Mutating a nanobody against a Mycobacteroides ANTAR domain-containing protein

The starting design was a 115-residue nanobody that sat against an ANTAR domain-containing protein from Mycobacteroides mainly through its CDR2 loop. No binding measurements entered this account; every structure and outcome was computed.

Target sequence: MATPAEHLLAMKVLAARPVRDADDALILLQHLNIRTTDAVWEIVGRYFTDTVISDRSRLFVDDILGRAIRV

Starting nanobody: QVQLQESGGGLVQPGGSLRLSCAASGSISSLNSVGWYRQPPGKQREWVATIFRYNLKAYADSVKGRFAISRDNAKNTVYLQMNDLKPEDTAVYYCNARLGSRESWGQGTQVTVSS

Predicted starting complex, target first:
Amino acid sequence: MATPAEHLLAMKVLAARPVRDADDALILLQHLNIRTTDAVWEIVGRYFTDTVISDRSRLFVDDILGRAIRV
Amino acid sequence: QVQLQESGGGLVQPGGSLRLSCAASGSISSLNSVGWYRQPPGKQREWVATIFRYNLKAYADSVKGRFAISRDNAKNTVYLQMNDLKPEDTAVYYCNARLGSRESWGQGTQVTVSS
């Protein structure tokens, strides 16, 4: 289910909790076959428009994508 | 490939403000992102701010609270409002646009913050 999975990914990325959200976000990235930061931000923006992305969320995404792509 | 033209640079005193413009030759609404980078004298180019689709925005720590990125899709222009300028903000400012694997750069506009 692409829409529910995308929405959940967006919420996890904005929350960016290192333990609680990291494993969930990694699974969602792999399920959705997302391979770039641009694709993540498009999904986040679709559900949470006009938002300033925190440093925590940026670093979270870089870390999780690095793990998803290499696995 | 979109062509980018920066404008709005100049000489300003510390504490002053400038607004940079990045005019695109095509629609900016279809781009993944438009960002601002700067190259201080004798230093490597560094990221400043990016605006993504759906108006998501991100800022470098050094400019948070002082700079604001925005866009006007009707004018195909992205702006960087720079407030409370400091000598450390002196640099050539570049606009960057990304779509997929494609990347475009403008020619740059000089910002000099000095008394």

Residues are numbered sequentially along each chain, not by an antibody scheme. In CDR2, Phe52 and Leu56 lay against the target's Trp41 and Ile53, Arg53 formed a salt bridge with target Glu42, and Tyr54 rested on the same helix. The backbone at binder positions 54 and 57 hydrogen-bonded to the target loop spanning Asp50 to Ile53, while Asn55 and Tyr59 touched that loop's Asp50 and Val52, respectively. Asn32 of CDR1 and Arg98 of CDR3 converged on target Asp38. From the framework, Trp47 met target Arg58, and Lys64 paired with target Asp55, which also had the binder's like-charged Asp61 nearby.

Each candidate was built on the best design so far, the incumbent, and its mutations were carried forward only if it displaced that design.

1. The predicted effect of Phe52Tyr + Asn55Gly + Leu99Arg on affinity was strongly detrimental. Tyr52 kept the contacts with target Trp41 and Ile53 and added Asp38, but Gly55 only grazed the target's Asp50, where asparagine had packed. Position 99 in CDR3 made no lasting contact either way. Elsewhere, binder Asn32 traded target Asp38 for a hydrogen bond to Glu42, and Arg53 and Tyr54 lost some packing. Glycine may have loosened CDR2, although its effect was not isolated.

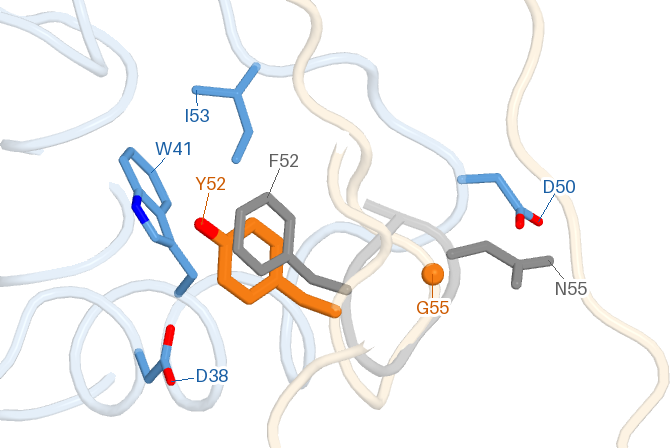
Phe52Tyr and Asn55Gly beside target Asp38, Trp41, Asp50 and Ile53, with old side chains in gray, new ones in orange and target residues in blue. Each close-up shows one of several predicted models, with close polar atoms joined by dashes; some don't hold up in repeat predictions, and the text doesn't count them.

2. Carrying Arg53His + Leu56Met + Tyr59Ser, the binder was predicted to attach far less firmly. No reliable pose emerged, so only the old contacts could be read. Histidine, shorter and mostly neutral, would be a poor substitute in the salt bridge to target Glu42, and serine would offer little to target Val52. Methionine also put a longer, more flexible chain against the target's Trp41 and Ile53.

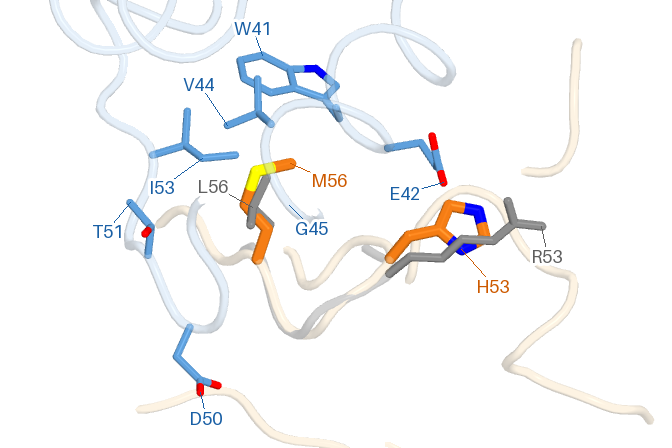
Leu56Met and Arg53His with target Trp41, Glu42, Val44, Gly45 and Ile53.

3. The computed outcome for Leu56Phe + Tyr59Ser + Arg98Lys, against the incumbent, was a large loss. Again the binder could not be placed with confidence. A phenyl ring may have crowded the space between the target's helix and loop that Leu56 had occupied. Serine removed the ring on target Val52, and lysine kept the charge facing target Asp38 but lacked arginine's reach and forked head.

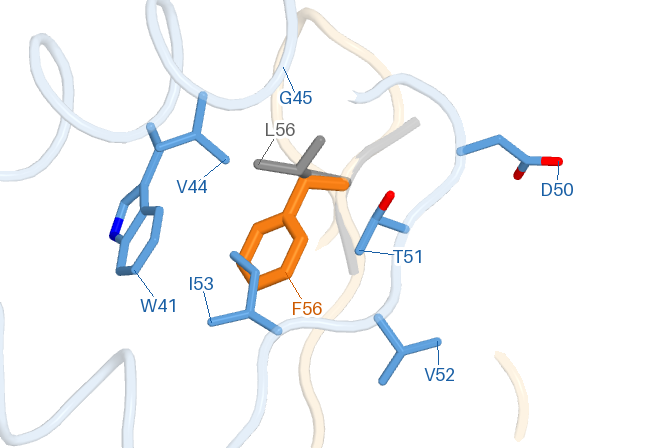
Leu56Phe laid onto the earlier design's pose, among target Trp41, Val44, Gly45, Thr51 and Ile53.

4. Relative to the incumbent, Lys57Arg + Ala58Ser made the predicted interaction neither stronger nor weaker. Arg57 preserved the main-chain hydrogen bonds to target Thr51 and Ile53, and added both a salt bridge to Asp50 and a hydrogen bond to that residue's backbone. Ser58 settled against target Ile53, which alanine had only brushed. The extra contacts brought no evident benefit, and the starting design stayed.

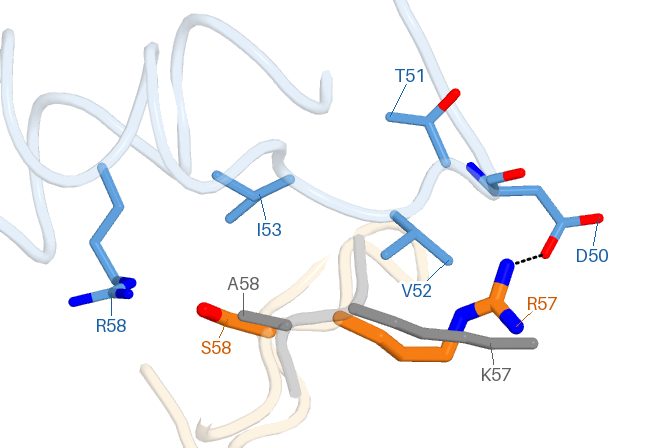
Lys57Arg and Ala58Ser beside target Asp50, Thr51, Val52, Ile53 and Arg58.

5. The sequence containing Asn32Leu + Phe52Tyr + Arg98Ser was predicted to bind more loosely. Leu32 still touched target Asp38, and Tyr52 kept the aromatic contacts, but Ser98 made only a hydrogen bond to Asp38 in place of the salt bridge. Binder Tyr54 gained a hydrogen bond to target Glu42 as Arg53 lost its packing there. The likely cost was at Asp38, whose carboxylate now had a greasy neighbor and had lost its countercharge.

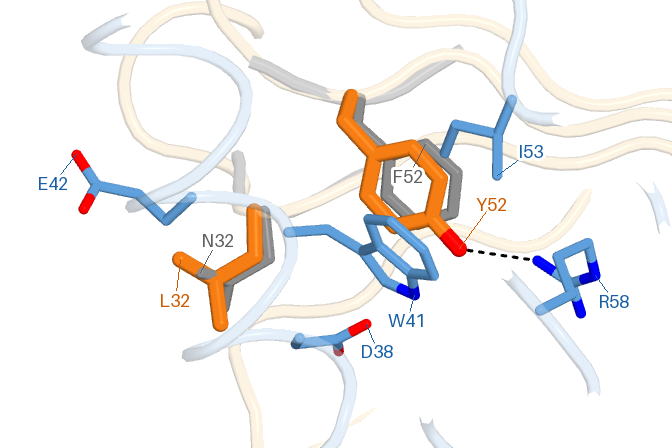
Phe52Tyr and Asn32Leu with target Asp38, Trp41, Glu42 and Ile53.

6. No effect on affinity was expected from Phe52Tyr + Tyr54His. Tyr52 lay on target Trp41 and Ile53 as phenylalanine had. His54 exchanged packing on target Glu42 for a hydrogen bond to it, while keeping its contacts with Gly45, Arg46 and Thr49 and its backbone bond to Asp50. Both rings seemed to be tolerated, but the incumbent stood.

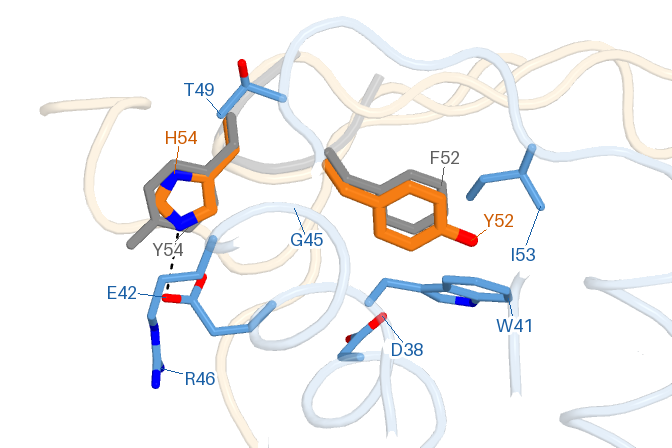
Tyr54His and Phe52Tyr against target Trp41, Glu42, Gly45, Arg46, Thr49 and Ile53.

7. With Tyr54Phe + Tyr59Trp + Arg98Tyr, the binder was expected to hold on much less firmly. The modelling gave no trustworthy pose. Phe54 removed a polar group near target Glu42 and Arg46, Trp59 added bulk over target Val52, and Tyr98 could not form a salt bridge with target Asp38. Any of these could have contributed.

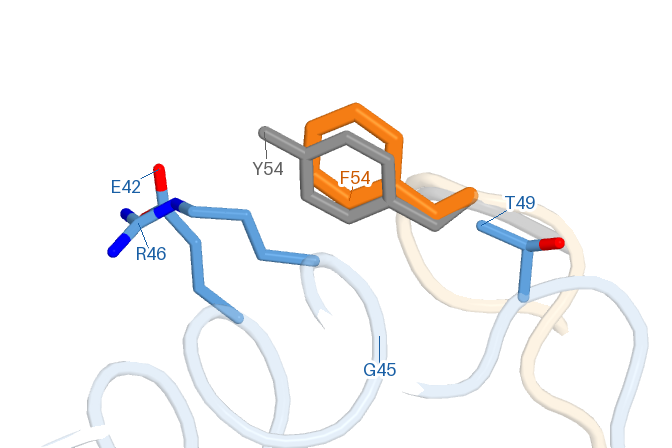
Tyr54Phe laid onto the earlier design's pose, beside target Glu42, Gly45, Arg46 and Thr49.

8. For Asn32His + Phe52Val + Tyr54His, the predicted result was a heavy loss, with no dependable pose. Since His54 had been tolerated in candidate 6, suspicion fell on its partners. Valine probably could not cover target Trp41 and Ile53 as a ring did, and histidine at 32 may have been too bulky beside target Asp38.

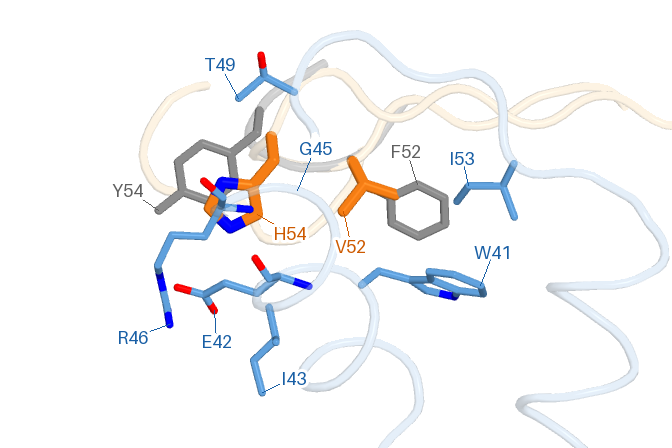
Tyr54His and Phe52Val laid onto the earlier design's pose, with target Trp41, Glu42, Gly45, Arg46 and Ile53.

9. Compared with the incumbent, Asn32Ser + Tyr54His weakened the modelled interaction. Ser32 still lay against target Asp38. His54 hydrogen-bonded to target Glu42 but no longer touched Thr49, and binder Arg53 lost its salt bridge to Glu42. In this setting, the new hydrogen bond may not have repaid those losses.

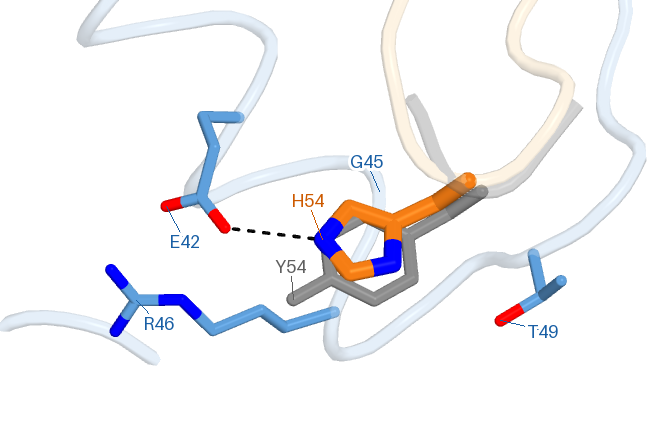
Tyr54His beside target Glu42, Gly45, Arg46 and Thr49.

10. The sequence containing Tyr54His + Leu56Val + Lys57Arg was predicted to bind more tightly, and it became the incumbent. His54 again hydrogen-bonded to target Glu42, and the Arg53 salt bridge again disappeared, so that bridge was apparently dispensable. Arg57 kept the main-chain pairing and added a hydrogen bond to the backbone of target Asp50. Val56 retained only target Ile53 from leucine's broad footprint. A compact, beta-branched residue may have favored the extended backbone that pairs with the target loop, but valine was never tested alone.

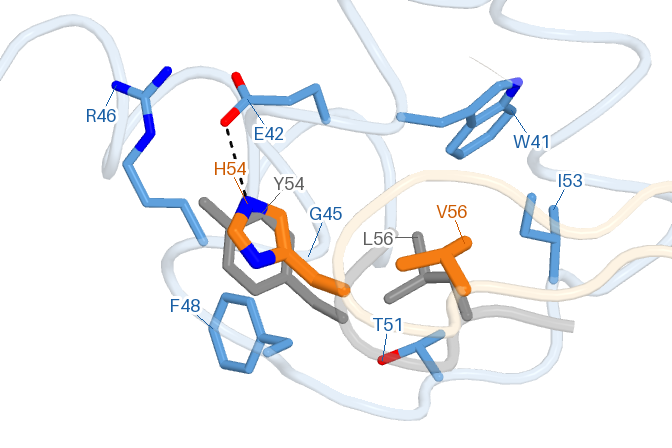
Tyr54His and Leu56Val with target Trp41, Glu42, Gly45, Arg46, Thr51 and Ile53.

11. Asn32Lys + Arg57Phe had a severely detrimental effect on predicted affinity, and no convincing pose was found. Phenylalanine could not replace the arginine side chain's hydrogen bond to the backbone of target Asp50. Lysine at 32 looked complementary to target Asp38, but it may have been too long for a spot already served by binder Arg98.

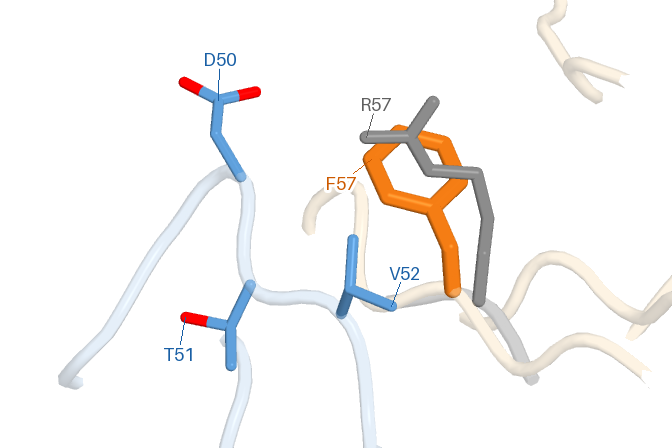
Arg57Phe beside target Asp50, Thr51 and Val52.

12. Carrying Asn32Ser + Phe52Tyr, the binder was predicted to attach more firmly, and both mutations were kept. Ser32 stayed against target Asp38, and Tyr52 now reached that residue as well as Trp41 and Ile53. A smaller side chain at 32 may have left room for the tyrosine hydroxyl. Each mutation had appeared earlier in neutral or losing candidates, so the benefit seemed to depend on their pairing or on the remodelled CDR2.

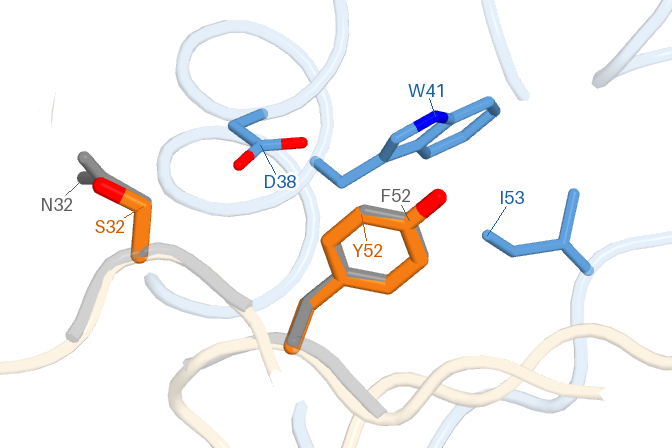
Phe52Tyr and Asn32Ser with target Asp38, Trp41 and Ile53.

13. Set against the incumbent, Tyr52Ser + Asn55Leu + Tyr59Arg came out as a large predicted loss. The complex had no well-defined pose. The mutations stripped the ring from target Trp41 and Ile53, put a hydrophobic residue beside target Asp50, and brought a charge to target Val52. Each plausibly mismatched the surface it faced.

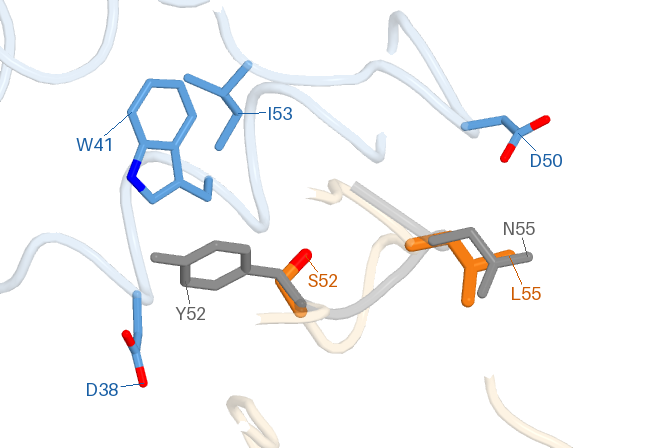
Tyr52Ser and Asn55Leu laid onto the earlier design's pose, with target Asp38, Trp41, Asp50 and Ile53.

14. Relative to the incumbent, Ile28Val + Ala58Ser + Leu99Arg strengthened the computed interaction, and all three were carried forward. Position 28 in CDR1 and position 99 in CDR3 had no persistent target contact before or after. Ser58 lay against target Ile53, as Ala58 by then also did. These contacts did not explain the gain, which may have come indirectly through loop conformation.

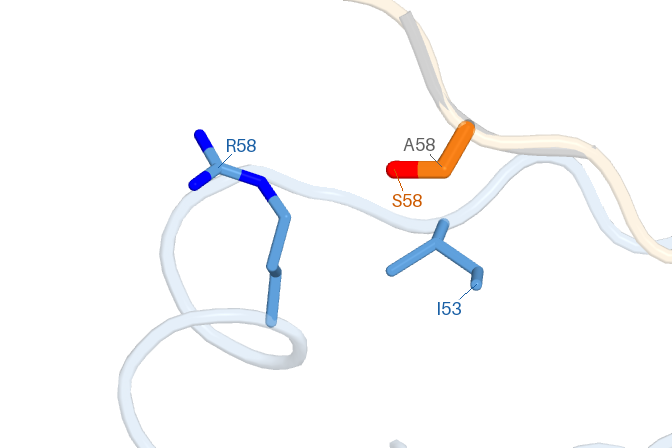
Ala58Ser beside target Ile53 and Arg58.

15. The sequence containing Ser32His + Arg57Tyr + Arg98Tyr was expected to bind far more loosely, and it yielded no credible pose. In the incumbent, Ser32 hydrogen-bonded to target Asp38, Arg98 formed a salt bridge with it, and Arg57 bonded to the backbone of target Asp50. Putting rings at all three positions removed two positive charges and probably disturbed both acidic sites.

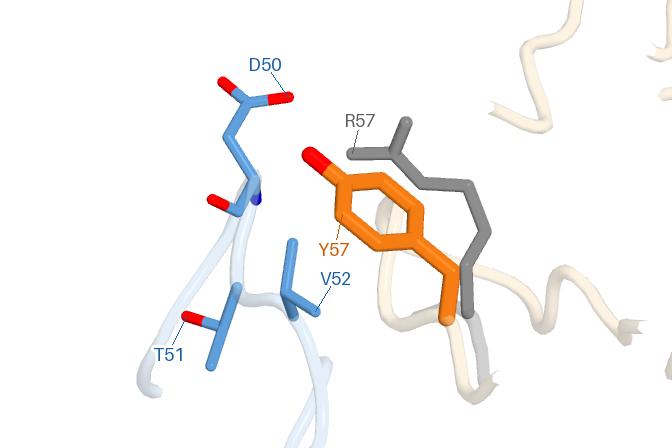
Arg57Tyr beside target Asp50, Thr51 and Val52.

16. The modelled effect of Ser33Asp + Tyr52Gln + Arg57Tyr on affinity was sharply detrimental. The binder's position was left uncertain. Ser33 in CDR1 had hydrogen-bonded to target Asp38, which an aspartate would be likely to repel. Glutamine gave up the aromatic surface on target Trp41 and Ile53, and Tyr57 again replaced the arginine that reached target Asp50.

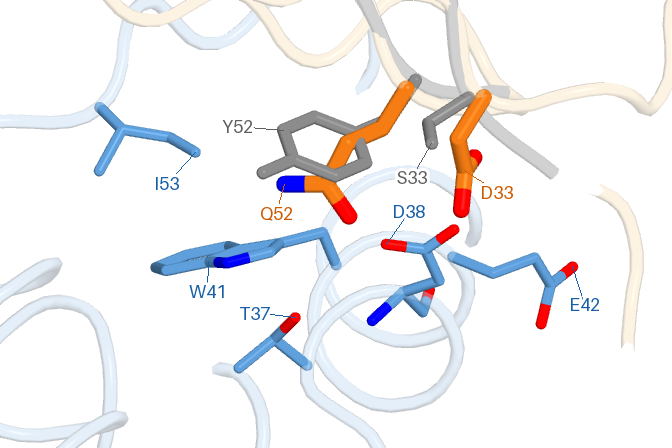
Tyr52Gln and Ser33Asp laid onto the earlier design's pose, with target Thr37, Asp38, Trp41, Glu42 and Ile53.

17. With Ser33Tyr + Asn55Gly + Arg98Asp, the binder was predicted to attach much less firmly, and no pose could be trusted. Asp98 turned the salt bridge with target Asp38 into a probable repulsion, while Tyr33 put a large ring where a small hydrogen-bond donor had fitted. Gly55 removed the side chain that, in the incumbent, both touched and hydrogen-bonded to target Asp50.

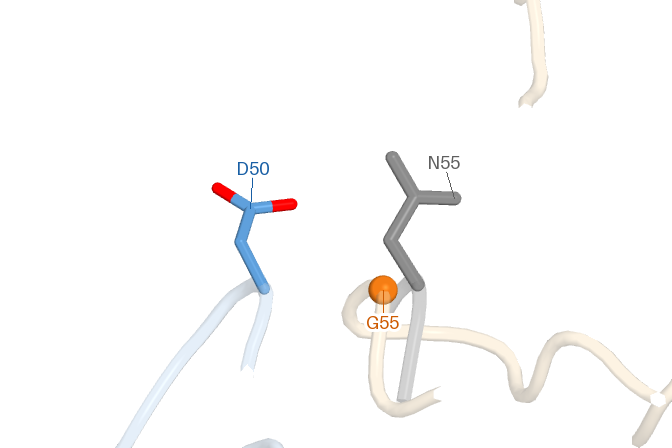
Asn55Gly beside target Asp50.

18. The predicted binding outcome for His54Tyr + Asn55Ala was a large loss against the incumbent. Tyr54 kept the packing on the target helix but lost histidine's hydrogen bond to Glu42. Ala55 touched target Asp50 without hydrogen-bonding to it, and binder Arg57 lost its bond to the Asp50 backbone. The Arg53 salt bridge to target Glu42 returned without rescuing the candidate, which suggested that the hydrogen bonds mattered more.

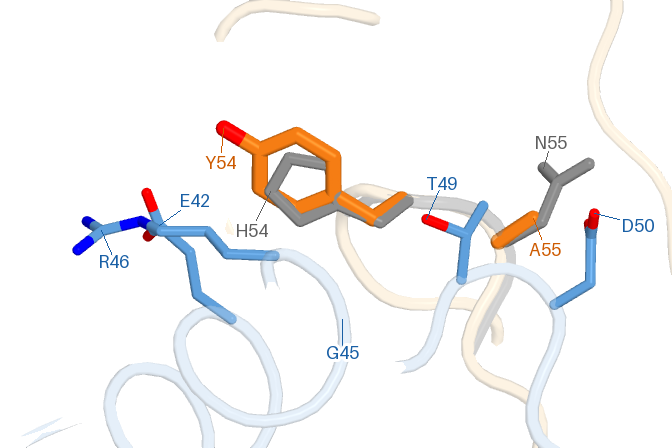
His54Tyr and Asn55Ala with target Glu42, Gly45, Arg46, Thr49 and Asp50.

The best design overall was candidate 14, which carried Ile28Val + Asn32Ser + Phe52Tyr + Tyr54His + Leu56Val + Lys57Arg + Ala58Ser + Leu99Arg. It was predicted to bind far better than the starting design, through a confidently modelled interface.

Final nanobody: QVQLQESGGGLVQPGGSLRLSCAASGSVSSLSSVGWYRQPPGKQREWVATIYRHNVRSYADSVKGRFAISRDNAKNTVYLQMNDLKPEDTAVYYCNARRGSRESWGQGTQVTVSS

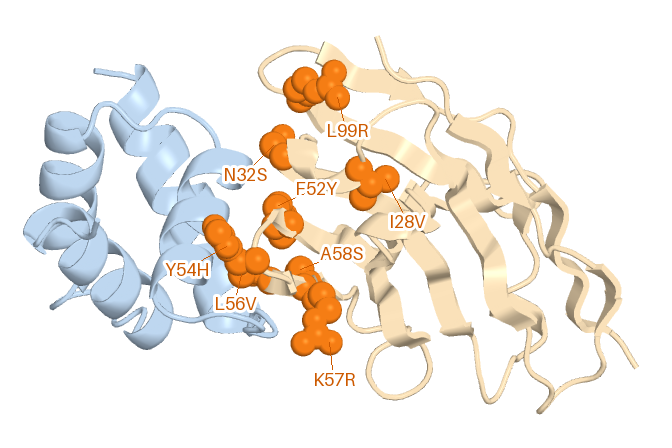
The whole final complex, with the target in pale blue, the binder in pale orange and the side chains that differ from the start as orange spheres.

The predictions favored a binder whose CDR2 backbone paired with the target's Asp50 to Ile53 loop, with polar side chains meeting the acidic residues around it. Target Asp38 was best served by small hydrogen-bond donors, Ser32 and Ser33, together with the charge of Arg98. Target Trp41 and Ile53 suited an aromatic ring at binder position 52, ultimately tyrosine, and a compact aliphatic residue at 56. The favored design presented His54 to target Glu42, Asn55 and Arg57 to target Asp50, and Tyr59 to target Val52. The framework contacts were never varied, and Val28 and Arg99 had no clear interface role.

The predictions disfavored bulky or acidic residues facing target Asp38, loss of the binder's ring at 52, larger side chains at 56, aromatics at 57, and replacement of its Asn55, Tyr59 or Arg98. Because the mutations always came in groups, these preferences were inferred from combinations. Extra contacts or salt bridges did not by themselves raise predicted affinity, and the same mutation could appear in a losing candidate or a winning one depending on its neighbors.